Mutating a minibinder against a Planctomycetia sigma-70 factor

The target, an RNA polymerase sigma-70 factor from Planctomycetia (possibly one domain of it): MNEHTRTVMRQWTLAQPVVSAFITSIVRDFTDRDDVLQDTAVAVLESSPRYDSARPFLAWALGIAQNQIRLYLRRCSRDRLLLDEGLVEIVAASFERVSSADHLRQLEELRECLSGLEDRERQLFELRYAQDLKPAAMGRILEMHPNTVSKALQRIRDQLRECLQRRAAMEGPA

The starting binder, 78 residues long: MRERVLEAIAELQEAIARGEPIEEIRRRGIERLEAILPEVEDEGLRAEIKAILAVLRYEGVTPEDIQVVLDFYREKLQ

The site is a mostly helical surface of the target, with hydrophobic V18, F22, I26 and L58 alongside polar S25, and R28, R55 and P56 in nearby loops. The binder meets it mainly through helix 3, helix 4 and the loop joining them. The structures and outcomes here all come from computer prediction, and none is measured. Mutations always refer to the binder, and each variant is built on and compared with the best design so far.

A54D/V68A is predicted to weaken binding sharply, and the model cannot place the binder reliably. In the starting design, A54 on helix 3 packs against target V18, while V68 on helix 4 only brushes target A59. Aspartate puts a charge beside a hydrophobic side chain, which is usually costly, though shrinking V68 may contribute too.

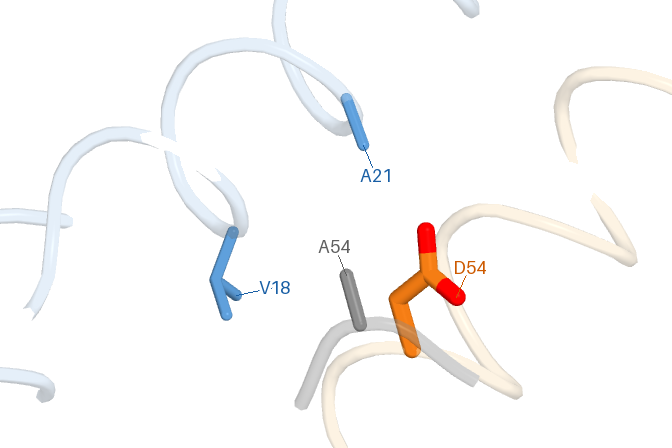
A54D near target V18 and A21, with the old side chain gray, the new one orange and target residues blue. Dashes in these pictures mark polar contacts in a single prediction; the text counts only contacts that most of the models share.

A54S/Y58L/E64A/F72L is far less likely to bind, by the model, and has no dependable pose. The binder's loop residue Y58 normally covers target A15, V18 and L58, and its F72 lies against target F22 and I26. Leucines offer less surface than those rings, which may be the problem. But A54 and E64, which rests on target P56, change as well.

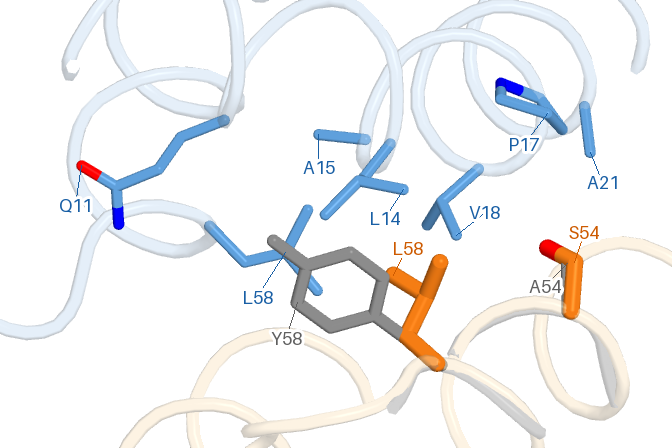
Y58L and A54S laid onto the earlier pose, near target A15, V18 and L58.

A54V/D65S is expected to hurt badly, with the binder's placement again uncertain. D65 on helix 4 packs against target L58 and hydrogen-bonds to the backbone of target A59. Serine may be too short for that bond, and a branched valine may crowd target V18. Every change at position 54 so far has come with others, so its share is unknown.

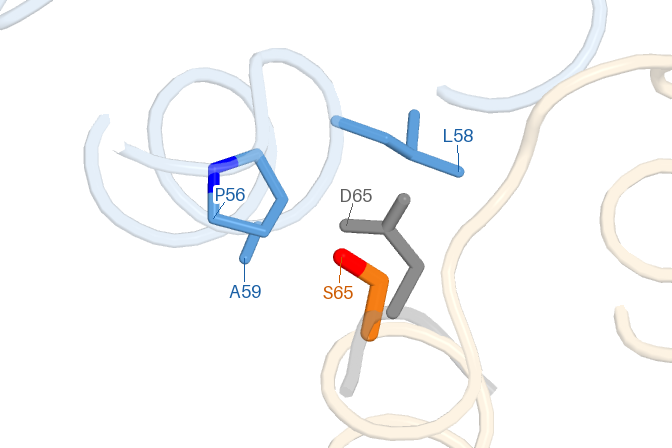
D65S laid onto the earlier pose, beside target P56, L58 and A59.

E48K/V55I is predicted to strengthen binding and becomes the best design so far. On helix 3, E48 hardly reaches target S25, whereas lysine packs against it and hydrogen-bonds to its backbone, plausibly helped by its length and donor amine. I55 keeps valine's contact with target V18 but not with L58. The binder also shifts: its A54 leaves target V18, its D65 packs on target A59, and its V69 meets target F22 and L62. Either mutation could be responsible.

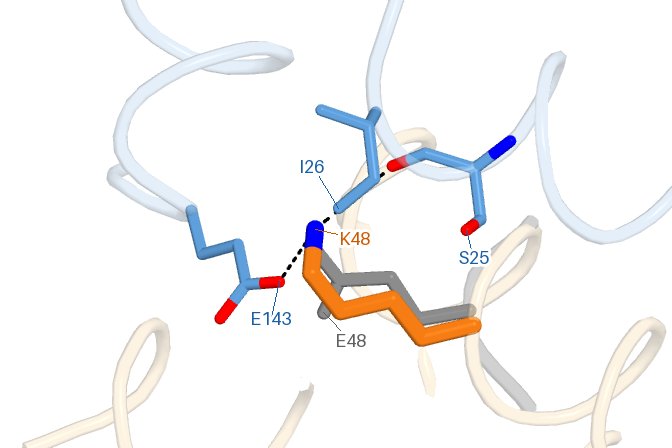
E48K near target S25 and I26, with the old binder laid onto the new pose.

L45G/K48L/E64L/E75Q is expected to hurt. Leucine at 48 cannot make the lysine's hydrogen bond and only grazes target S25. L64 still packs on target P56 and A59, and position 75 stays marginal. The lost bond is the visible cost, although glycine at 45, which has no lasting target contact, could also loosen helix 3.

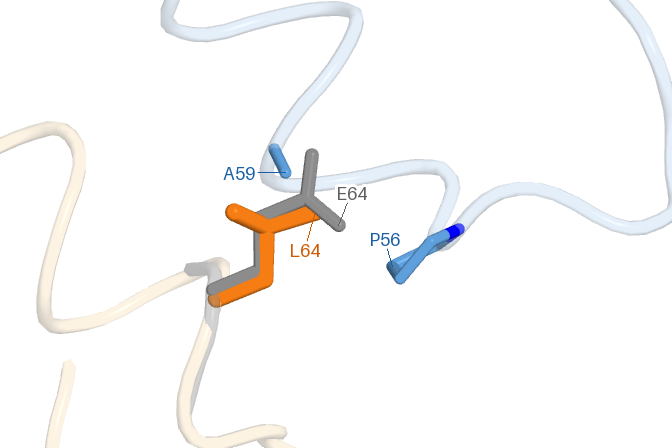
E64L beside target P56 and A59, with the old binder laid onto the new pose.

D42Y/E43Q is more likely to bind, by the model, and is carried forward. The new tyrosine, in the loop before helix 3, skims target Y129 and A130, where aspartate had no steady partner. Q43 touches target R28 as lightly as glutamate did. Such faint contacts explain little, but the pose moves and binder R2 gains a salt bridge with target D132, while also nearing the like charge of target K134.

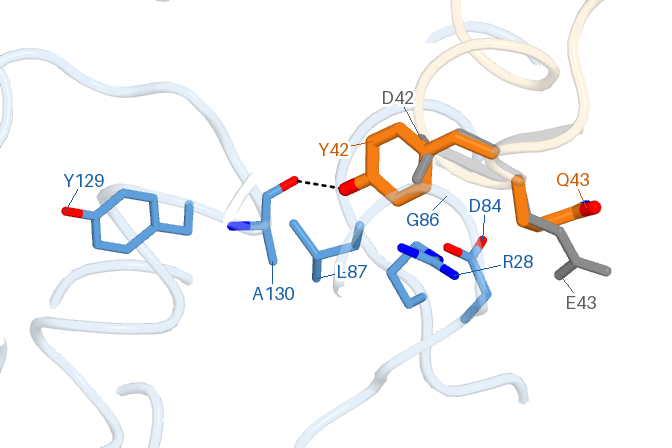
D42Y and E43Q with target R28, Y129 and A130, the old binder laid onto the new pose.

With R2G/T62F/F72S/K76H, predicted binding weakens greatly. F72 spans target F22, I26, Q66 and R70, and serine keeps only F22. H76 gives up lysine's packing on target I26 and L133 and its hydrogen bond to the Q131 backbone. G2 loses the bridge to target D132, while F62 still rests on target P56. Binder E64 also loses a salt bridge with target R55. Stripping the ring from a hydrophobic patch is a likely cost, but only one of several.

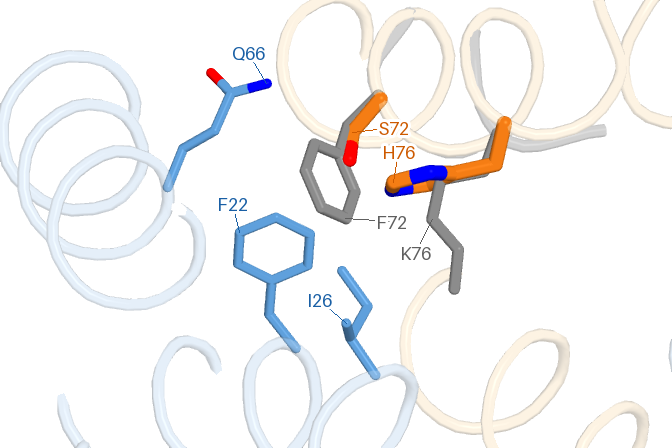
K76H and F72S near target F22, I26 and Q66, with the old binder laid onto the new pose.

A47L/K76R leaves predicted binding about the same and is not kept. On helix 3, leucine extends alanine's contact with target S25 to R28. On helix 4, arginine trades the lysine's packing and hydrogen bond for glancing contacts with target I26, L73 and D132. The gain and loss may cancel, or neither may matter much.

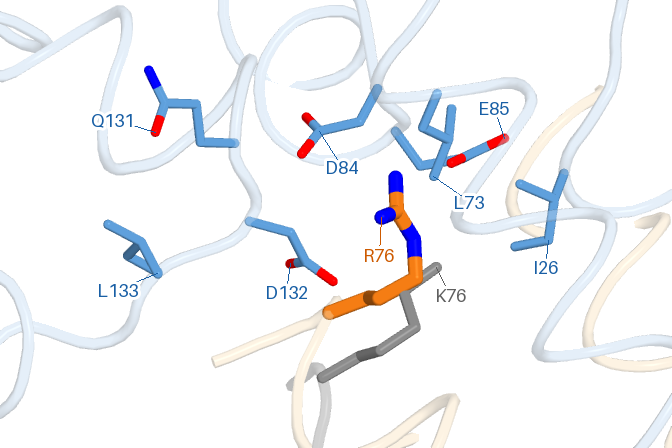
K76R among target I26, L73, Q131, D132 and L133.

E41Q/E64V/D65N/E75K is expected to hurt severely, and no trustworthy complex emerges. E41 has no regular partner, but the other three acids do: E64 pairs with target R55, E75 pairs with target R140, and D65 bonds to the target's A59 backbone. Valine and lysine cannot form those salt bridges, and asparagine is generally a weaker hydrogen-bond acceptor than aspartate, so the losses may add up.

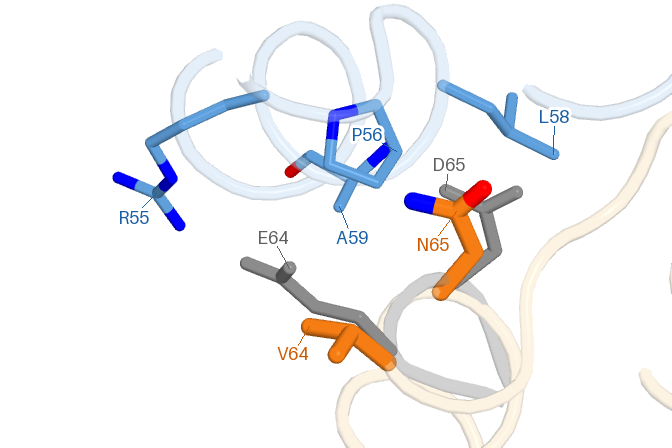
D65N and E64V laid onto the earlier pose, near target R55, P56, L58 and A59.

The model makes Y42V/A47M much less likely to bind. Valine drops the tyrosine's light touch on target Y129 and A130. Methionine packs on target T24 as well as S25, but binder K48 stops packing on S25. These small changes do not readily explain so large an effect.

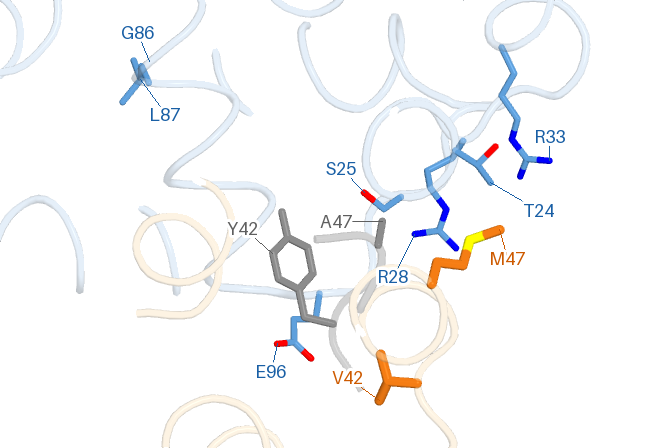
A47M and Y42V, with target T24, S25 and R28 among the residues drawn.

R2L/E41S/I55P/L77I is predicted to weaken binding drastically, leaving the pose unresolved. I55 sits in helix 3 against target V18, and proline, lacking a backbone NH, could distort that helix. Leucine at 2 also cannot pair with target D132. Positions 41 and 77 have little or no target contact to lose.

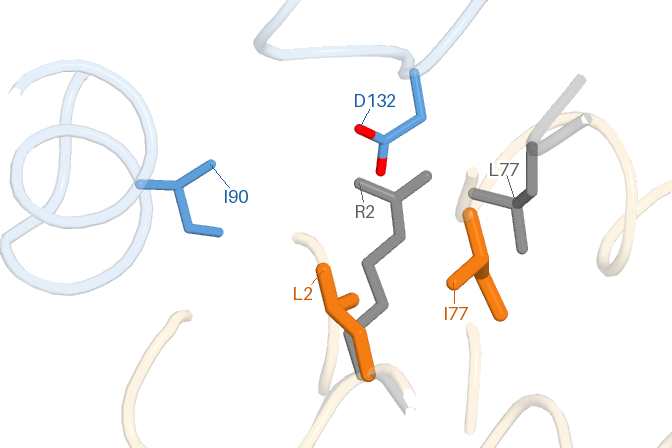
R2L and L77I laid onto the earlier pose, with target I90 and D132.

Q43E/A47L is expected to make no real difference, so the best design so far stands. E43 now packs on target R28, and L47 covers target T24, S25 and R28. However, the binder shifts, and its R2 parts from both target D132 and K134. More contact in one place need not improve the whole interface.

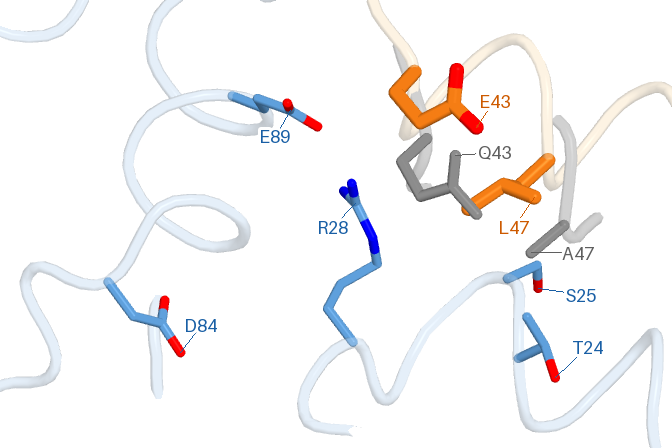
A47L and Q43E near target T24, S25 and R28.

A47L/I55A/E75G/K76R is predicted to strengthen binding, and all four mutations are kept. L47 again covers target T24, S25 and R28, but most other changes are losses. A55 scarcely touches target V18, G75 gives up the bridge to target R140, and R76 only grazes target I26 and L73. Binder K48, V68 and V69 each lose a contact too. Since A47L/K76R alone changed little, I55A, E75G or their combination with that pair probably makes the difference, though the contacts do not show how.

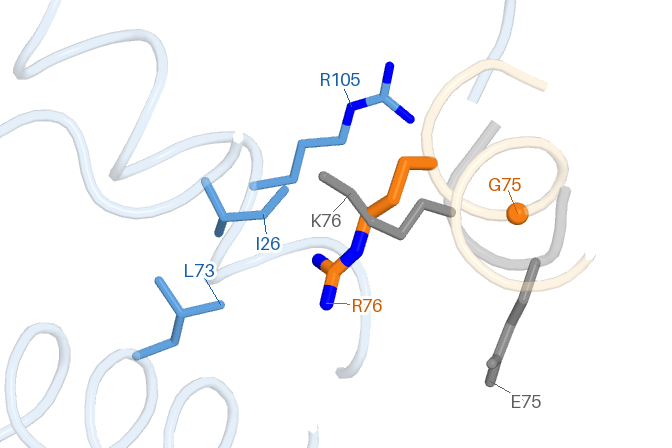
K76R and E75G with target I26, L73 and R105, the old binder laid onto the new pose.

E64D/L77M is far less likely to bind, by the model. Aspartate keeps the charge but is one methylene shorter. It loses the salt bridge with target R55 and only brushes target P56 and A59. M77 adds just a faint touch on target K134, so the shortened reach at 64 is the likelier cause.

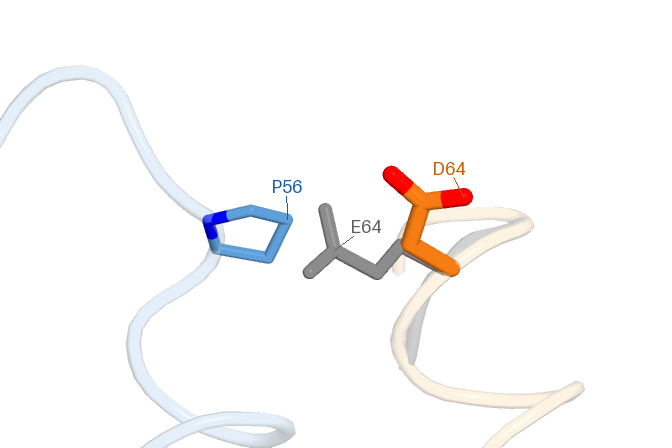
E64D beside target P56, with the old binder laid onto the new pose.

K48E/D65T is expected to hurt heavily, and the model settles on no reliable arrangement. By now K48 only skims target S25 and I26, whereas D65 still packs on target L58 and bonds to the A59 backbone. Neutral, branched threonine may be unable to do the same, though the charge reversal at 48 could also matter.

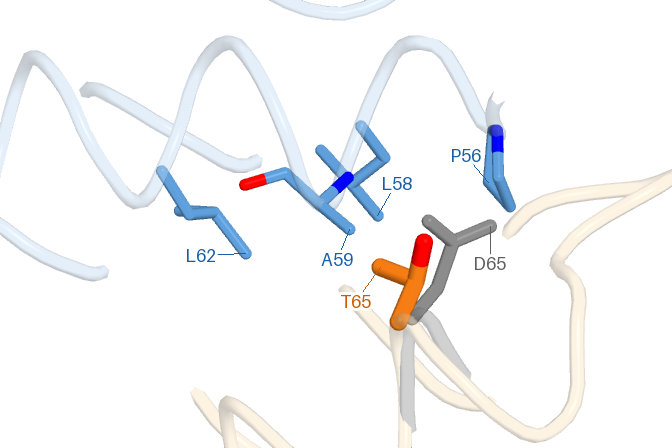
D65T laid onto the earlier pose, among target P56, L58, A59 and L62.

For R2E/E64D, the prediction is much weaker binding. R2 has no steady partner in the best design so far, and glutamate there brings a negative charge close to target D132. D64 packs on target P56 but again misses R55. Repulsion may contribute, yet seeing the same bridge vanish in both E64D variants suggests that glutamate's length matters.

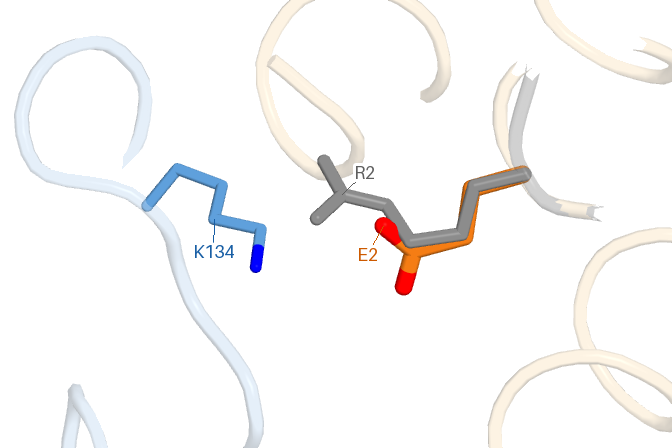
R2E with target K134, the old binder laid onto the new pose.

A55M/V61L is predicted to weaken binding markedly, with no convincing pose. A55 lies just within reach of target V18, and the binder's loop residue V61 just within reach of target L58. Larger side chains might crowd these spots, but position 55 has accommodated valine and isoleucine, so size alone is an uncertain explanation.

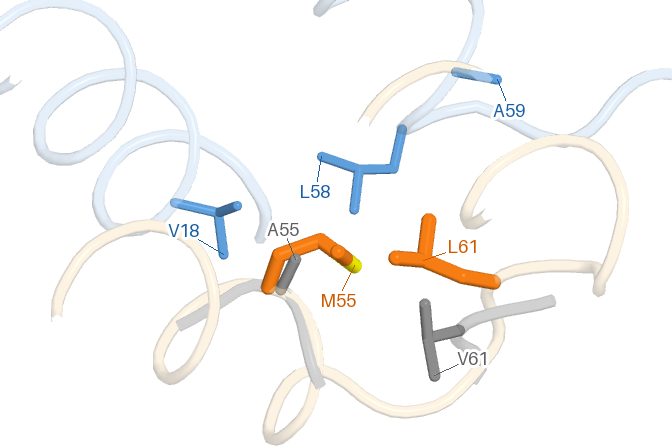
V61L and A55M laid onto the earlier pose, near target V18, L58 and A59.

L47V/K48E is expected to hurt a great deal. The shorter valine keeps target S25 but loses T24 and R28, while E48 barely meets S25. The binder shifts, and its F72 comes off target Q66. Lost reach and reversed charge are both plausible causes, and this variant cannot separate them.

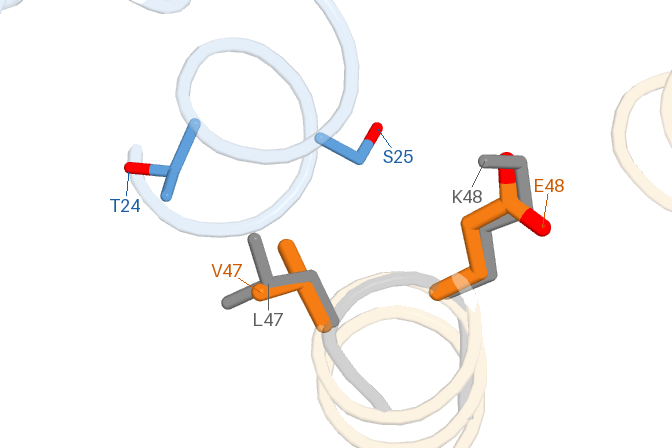
L47V and K48E near target T24 and S25, with the old binder laid onto the new pose.

The best design overall carries D42Y/E43Q/A47L/E48K/V55A/E75G/K76R. It has a confidently modelled interface and is predicted to bind far better than the start: MRERVLEAIAELQEAIARGEPIEEIRRRGIERLEAILPEVEYQGLRLKIKAILAALRYEGVTPEDIQVVLDFYRGRLQ

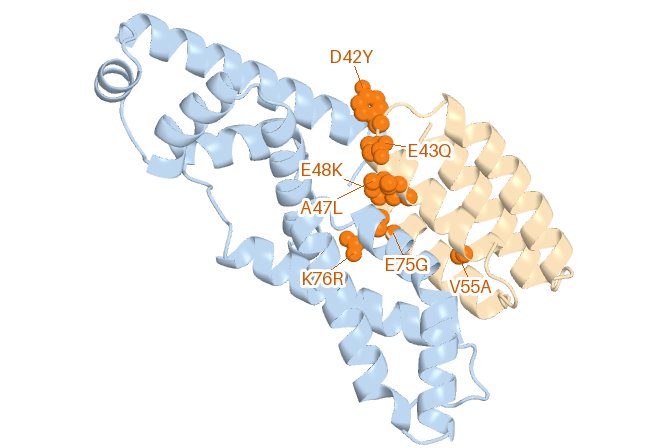
The final complex, with the target pale blue, the binder pale orange and side chains that differ from the start as orange spheres.

The predictions favor aromatic cover for this target's hydrophobic surface: binder Y58 over target L14, A15, V18 and L58, binder F72 over target F22, I26 and Q66, and binder Y73, never mutated here, on target F22 with a hydrogen bond to S25. Small binder residues fill in around them, with A51 on target A21, A54 on V18, T62 on P56 and V68 on A59 and L62. On helix 4, the model favors glutamate at 64, long enough to reach target R55, and aspartate at 65 for the target's A59 backbone. On helix 3, it favors lysine at 48 and accommodates leucine at 47 across target T24, S25 and R28. The salt bridges from binder positions 2 and 75 appear dispensable.

The changes to avoid, by these predictions, are shrinking the rings at 58 and 72, shortening E64, replacing A54 or D65, returning 48 to glutamate and putting proline in helix 3. Each was tried only alongside other mutations, so these are patterns across variants rather than isolated effects.